The target was a glutamine amidotransferase domain-containing protein from Prolixibacteraceae.

Target sequence: MAKIVVVNNAEPGIREFAEPIVQIISDAGSTPAFIEYAECPATNLNAFDGIILSGSPQGDDIVEHHAPYFQWIKDFEKPVLGICAGHHVTGYLYGSELLRSQEPESGDFEVEIVKTDPLFNELPQKFTVRQMHNDSITVPNDFELLLTSSTCKNQLMKHKNKPLYTCQFHPEFYNHRLILNFIALCG

Starting minibinder sequence: GAEEKRRRFAELYVAARRRIAEILASSPERAEEKLRAFEREVVAIVERDYNDDPKESRENVIVINRMFDSALVMHQQAREARRRARQ

Co-folded model of the target and the binder:
């Protein structure tokens, strides 16, 4: 069974963003692990089959502070899924432009698949996602766009050469299939 | 000071999680109604305690709203799974 670590991007002790993801991994029959973001540099991340980065109530405000703890992303070759704050930190490390308050989304929105990928197995062409963000990011050169919406262009992007995915929305609400498809890539 | 406010929020957070669990266990049929009412109480406390720092108040309310939304979604999913198992 896949061994997957969830990295908490919220402050230590605030687990509302990470805990639902841990539960989905456990319910799928895989082995979840949990670490705080600051523990990443001291953790042997290659002992895991995959990594999921949670969101944060501070949104994009944490990106510059957290980025030093995520330098490993550029050299990590196993599957990674970055959610919301994880999407923003990854984009920052790869040179995304921050779009402040240009594409805000709060509540339930529809996204559309614009490029096929195993991550979307058994998902319809368009589906509903839960959003909680004011800011958004552009797709950097090393990434390609996979999901878009009318209200926010970059909903999910993938690194061109490795299984590094990041999404603006929170799939732990309505899109457990997407997380299960990610877990299948880890094992 | 800032440390005292952080401690108070941590205490409120732990108490809220405990009460959510109690509501879900004791009143599953009325869980949504009771959780929404309790959410309003907790949000009011956060807004009162952090009225001098709008950014921190907003961040703490987001944590609280997320806590309750997650509990409600998990409750609804558990009820749906139980319904399916009976069929």
């Amino acid at each position: 069974m896949a061994k997957i670590v969830v990295v908490n991007n919220a402050e230590p002790g605030i687990r509302e963003f990470a805990e639902p993801i841990v539960q989905i991994i456990s319910d799928a029959g895989s082995t979840p692990a949990f670490i705080e973001y600051a523990e990443c540099p001291a953790t042997n991340l290659n002992a895991f089959d995959g990594i999921i980065l949670s969101g944060s109530p501070q949104g994009d405000d944490i990106v510059e502070h957290h980025a030093p703890y995520f330098q490993w992303i550029k050299d990590f070759e196993k599957p990674v899924l970055g959610i919301c704050a994880g999407h923003h930190v990854t984009g920052y490390l790869y040179g995304s432009e921050l779009l402040r308050s240009q594409e805000p989304e709060s509540g339930d929105f529809e996204v559309e698949i614009v490029k096929t990928d195993p991550l979307f197995n058994e998902l319809p062409q368009k589906f509903t996602v839960r959003q909680m963000h004011n800011d958004s990011i552009t797709v950097p050169n090393d990434f390609e766009l996979l999901l878009t919406s009318s209200t926010c262009k970059n909903q999910l992007m993938k690194h061109k050469n490795k299984p590094l995915y990041t999404c603006q929305f929170h799939p732990e609400f309505y899109n457990h299939r997407l997380i299960l498809n990610f877990i299948a890539l880890c094992g | 000071g800032a440390e005292e406010k952080r401690r108070r929020f941590a205490e409120l957070y732990v108490a809220a999680r405990r009460r959510i669990a109690e509501i879900l266990a004791s009143s599953p049929e009325r869980a949504e109604e009771k959780l929404r009412a309790f959410e309003r109480e907790v949000v009011a406390i956060v807004e009162r305690d952090y009225n001098d720092d709008p950014k921190e108040s907003r961040e703490n309310v987001i944590v609280i709203n997320r806590m309750f939304d997650s509990a409600l979604v998990m409750h609804q999913q558990a009820r749906e799974a139980r319904r399916r198992a009976r069929q």

All structures, and all judgments of whether a mutation strengthened, weakened or preserved binding, were computed rather than measured.

The first round put isoleucine in place of Lys55 and tyrosine in place of Gln77, both on binder helix 3, and predicted binding suffered. Lys55 had formed a salt bridge with target Asp61, while Gln77 had only grazed the target. The variant could not be placed reliably. Losing the charge pair may have hurt, but the two effects were not separated.

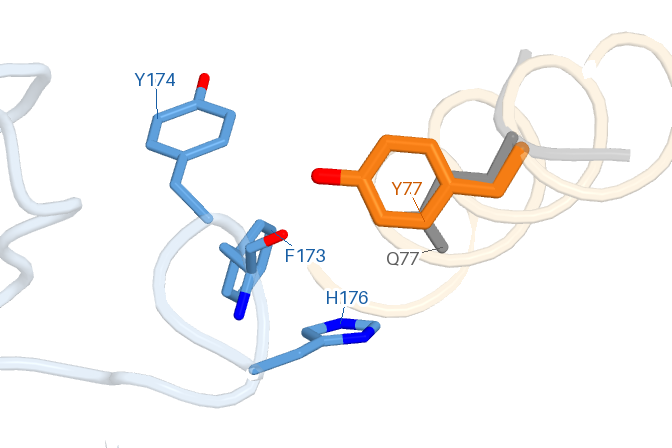
Tyrosine (orange) in place of Gln77 (gray), overlaid on the earlier pose, with target Phe173, Tyr174 and His176 (blue). Here and below, any dashes link polar atoms that lie close in one sampled model; the text follows the consensus of the predictions, so the two can differ.

Tryptophan in place of Asp69, on helix 3, was predicted to leave the binder holding less tightly. The aspartate had paired with target Arg130 and rested against target Phe173. No dependable pose emerged, but a bulky, neutral ring could not have kept that salt bridge.

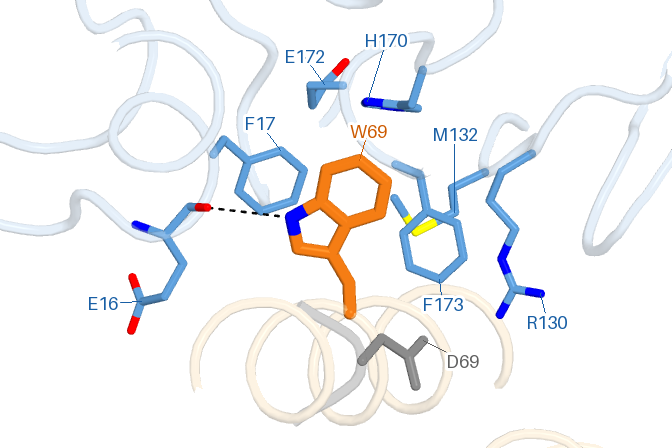
Tryptophan in place of Asp69, with target Arg130 and Phe173.

Bearing proline in place of Arg17, on helix 1, the binder was expected to bind less strongly. The arginine had formed a salt bridge with target Glu19. Proline lacks the charge and tends to disrupt helices, though the uncertain pose left either explanation open.

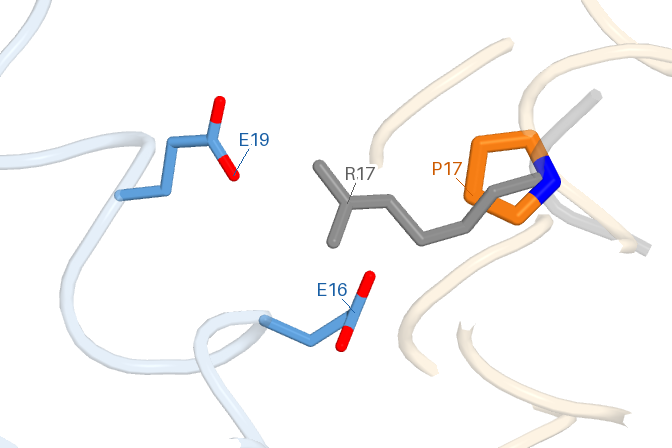
Proline in place of Arg17, overlaid on the earlier pose, with target Glu16 and Glu19.

With leucine in place of Arg66, on helix 3, modelled binding deteriorated. The arginine had lain against target Phe17 and Phe173, hydrogen-bonded to the target's His170 and Glu16 backbone, and paired with its Glu172. Leucine gave no reliable pose, perhaps because it lacked the reach and polar tip for this site.

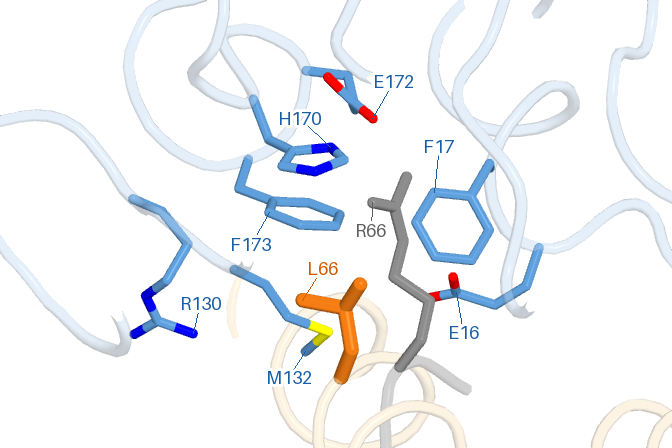
Leucine in place of Arg66, with target Glu16, His170 and Glu172.

Introducing leucine in place of Glu59, on helix 3, lowered the computed affinity. The glutamate had touched target Gln58 and sat near the like-charged target Asp61. Removing that repulsion might have helped, so the old contacts did not readily explain the loss, and the new ones were uncertain.

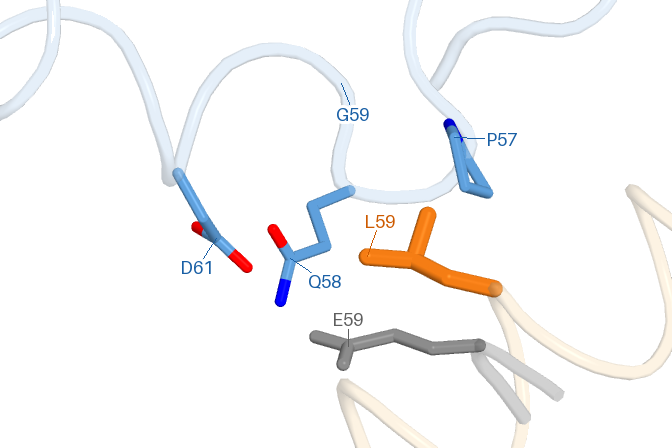
Leucine in place of Glu59, with target Gln58 and Asp61.

As for valine in place of Arg66, predicted binding suffered. The model found no convincing arrangement. Like leucine, valine could supply none of the arginine's polar bonds, and its branched shape suits helices poorly. The starting sequence remained the working design.

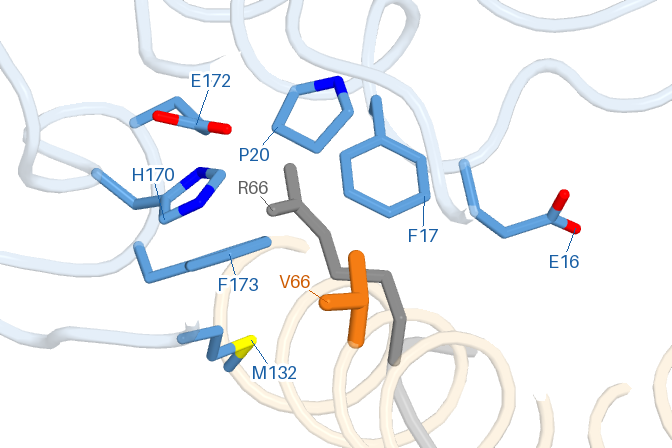
Valine in place of Arg66, with target Phe17, Glu172 and Phe173.

Lysine in place of Glu56 and tyrosine in place of Arg66, both on helix 3, were predicted to leave the binder holding far more tightly. Glu56 had made no steady contact, whereas Lys56 formed a salt bridge with target Glu11, although binder Glu59 now lay near that same acid. Tyr66 kept the packing against target Glu16, Phe17, Glu172 and Phe173, added target Met132, and hydrogen-bonded to Glu172. A broad ring with a polar tip plausibly offered what leucine and valine could not, but neither mutation was tested alone. Both entered the working design.

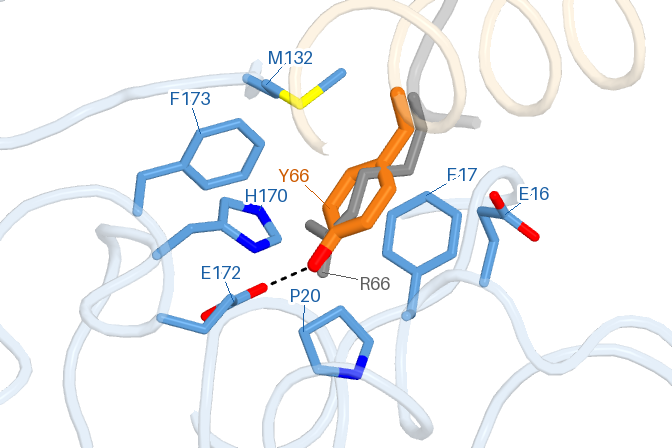
Tyrosine in place of Arg66, with target Phe17, Met132, Glu172 and Phe173.

Carrying tyrosine in place of Ser70, one turn along the helix from Tyr66, the binder was expected to bind far more strongly. Serine had touched only target Phe173. Tyrosine also reached target Pro20 and Glu172, hydrogen-bonding to the latter's backbone, while binder Met74 gained contact with target His176. The ring probably covered surface that serine had left bare, and the mutation was kept.

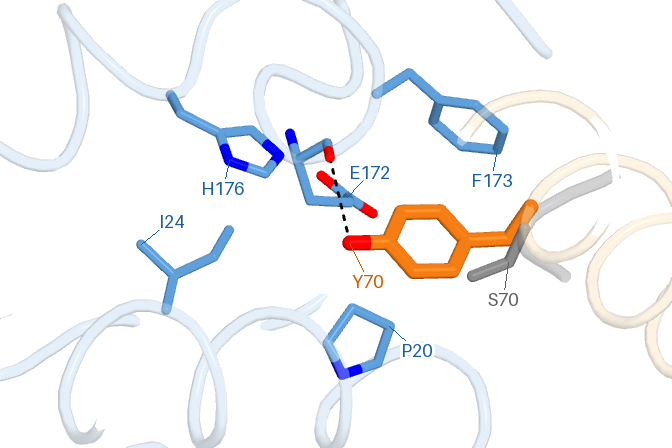
Tyrosine in place of Ser70, with target Pro20, Glu172 and Phe173.

With phenylalanine in place of Ile62, on helix 3, modelled binding remained comparable. Isoleucine had rested on target Pro57, and the ring additionally reached target Phe17 and Met132. Contacts also appeared elsewhere, including a salt bridge from binder Arg17 to target Glu19. These additions brought no clear advantage, and Ile62 stayed.

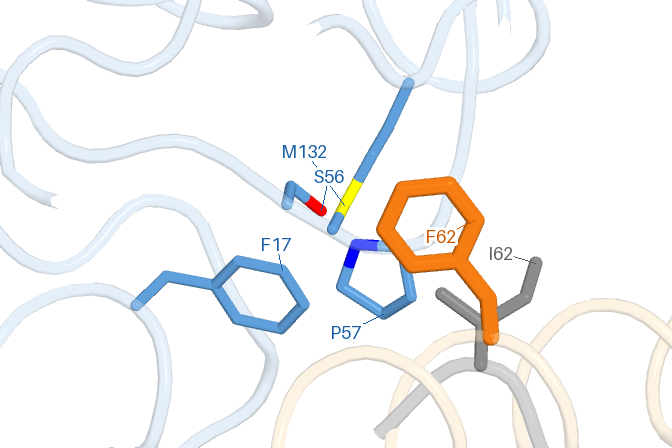
Phenylalanine in place of Ile62, with target Phe17, Pro57 and Met132.

Introducing valine in place of Tyr70 lowered the computed affinity sharply. Valine still touched target Pro20 and Phe173 but lost both the packing and the backbone hydrogen bond at target Glu172. A small hydrophobic group was apparently insufficient, and Tyr70 was retained.

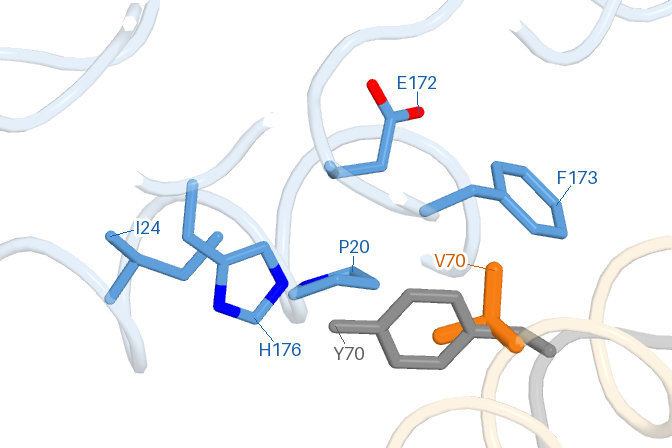
Valine in place of Tyr70, with target Pro20, Glu172 and Phe173.

In the case of tyrosine in place of Lys56 together with glycine in place of Tyr66, predicted binding suffered greatly. The pair removed the charge that had met target Glu11 and the ring that had lain against target Phe17 and Phe173, and no trustworthy pose remained. Glycine may also have loosened the helix. The blame could not be divided, and neither mutation was kept.

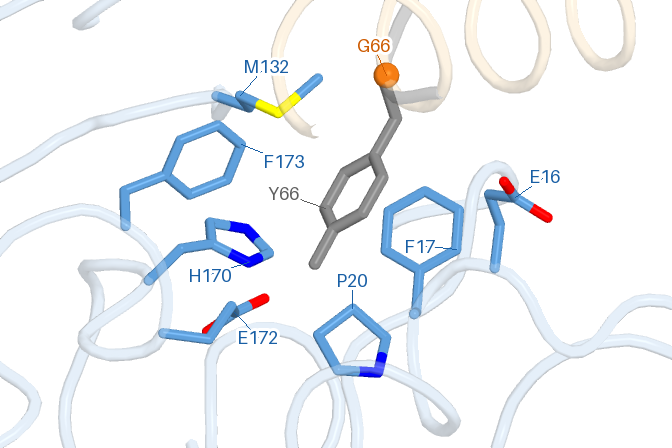
Glycine in place of Tyr66, overlaid on the earlier pose, with target Phe17, Glu172 and Phe173.

Glutamine in place of Lys55 was predicted to leave the binder holding about as tightly. By this round the lysine only brushed target Asp61, as did the glutamine, which suggested that its charge contributed little. Binder Val63 and Met74 lost contact with target Glu16 and His176, respectively, at no evident cost. The working design was unchanged.

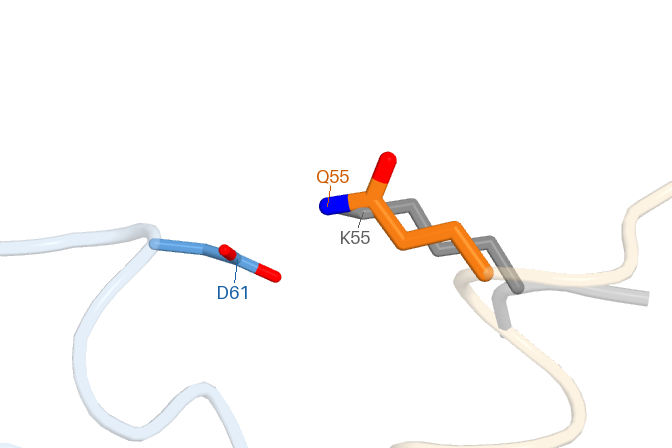
Glutamine in place of Lys55, with target Asp61.

Bearing arginine in place of Tyr13, on helix 1, the binder was expected to bind more strongly. Tyrosine had packed against target Glu16 and hydrogen-bonded to it. Arginine kept the packing, formed a salt bridge with that glutamate, and hydrogen-bonded to the backbone of target Gly13. A long, positive side chain seemed to suit this acidic loop, and the mutation was carried forward.

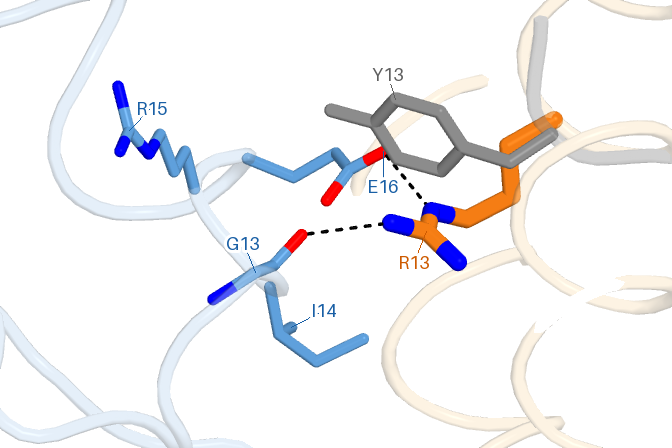
Arginine in place of Tyr13, with target Gly13 and Glu16.

With methionine in place of Glu59, modelled binding stayed much the same. Methionine removed the like charge near target Glu11, kept contact with target Gln58 and added target Pro57, while binder Tyr66 lost touch with target Pro20. These changes may have offset one another, and Glu59 remained.

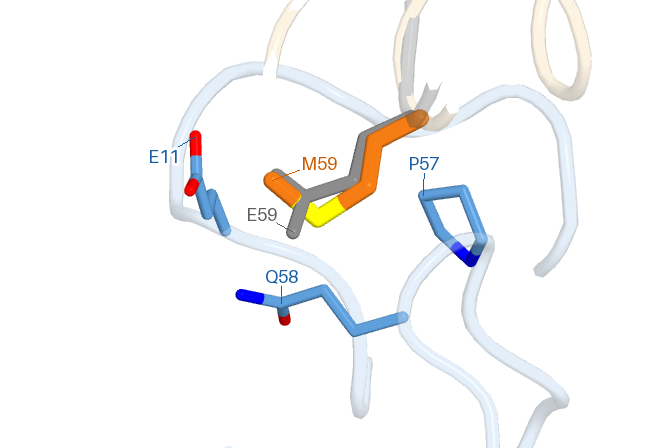
Methionine in place of Glu59, with target Glu11, Pro57 and Gln58.

Introducing valine in place of Phe9, on helix 1, and alanine in place of Tyr70 lowered the computed affinity. Val9 lost the phenylalanine's contact with target Ile14. Ala70 reached only target Phe173, giving up target Pro20 and Glu172, and binder Tyr66 and Met74 also lost packing. Either missing ring could have contributed, and the pair was set aside.

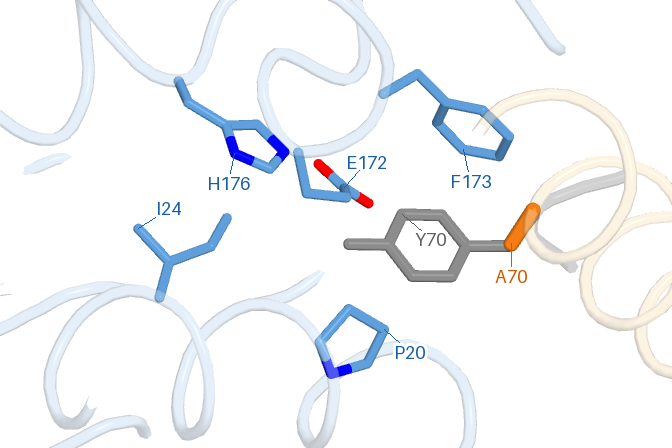
Alanine in place of Tyr70, with target Pro20, Glu172 and Phe173.

As for serine in place of Glu59 with arginine in place of Met74, both on helix 3, predicted binding was essentially unaffected. Serine shed the charge near target Glu11 and touched the target's Pro57 instead of its Gln58. Arg74 merely skimmed target His176, whereas methionine had packed against it and target Phe173. The effects may have been small or opposed, and neither mutation was adopted.

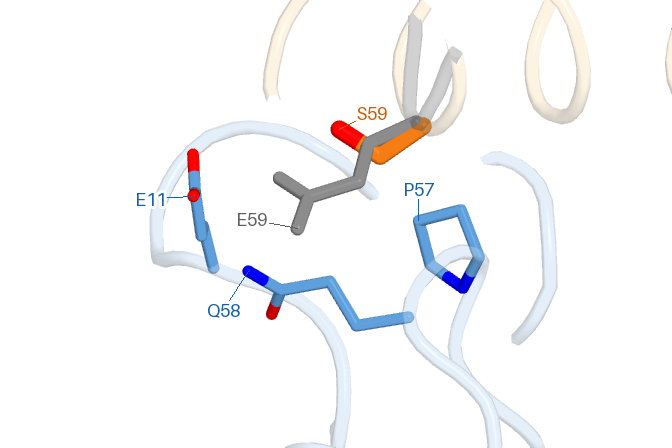
Serine in place of Glu59, with target Glu11, Pro57 and Gln58.

The best design overall carried Arg13, Lys56, Tyr66 and Tyr70. Its interface was modelled with confidence, and its predicted binding was far better than that of the start.

Final sequence: GAEEKRRRFAELRVAARRRIAEILASSPERAEEKLRAFEREVVAIVERDYNDDPKKSRENVIVINYMFDYALVMHQQAREARRRARQ

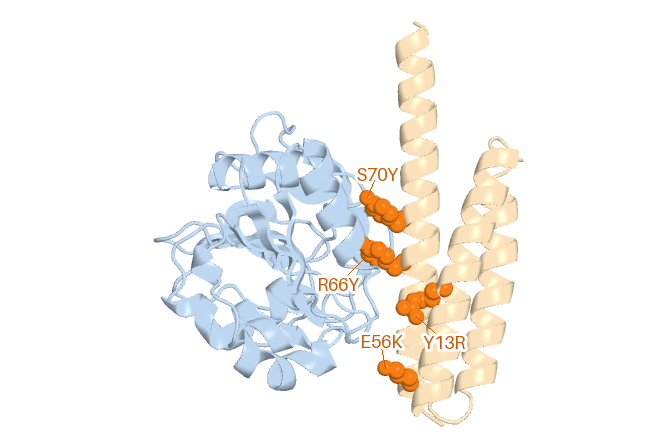
The final complex, with the target pale blue, the binder pale orange and side chains that differ from the start as orange spheres.

The predictions favored a binder with large, hydrogen-bonding aromatic side chains at positions 66 and 70, where tyrosines together covered target Phe17, Pro20, Met132 and Phe173 and bonded to target Glu172. Around them, the preferred charges complemented the target: Arg13 against target Glu16, Lys56 against target Glu11, and Asp69 against target Arg130. The benefit at binder positions 56 and 66 was seen only jointly. Binder Phe9, Ile62 and Val63 supplied nonpolar packing across target Ile14 and Pro57.

The predictions disfavored small or purely aliphatic residues at binder positions 66 and 70 and, in the starting sequence, tryptophan at 69, proline at 17 and leucine at 59. In later designs, positions 55, 59, 62 and 74 tolerated the replacements tried without gaining from them, so extra contacts alone did not ensure stronger predicted binding.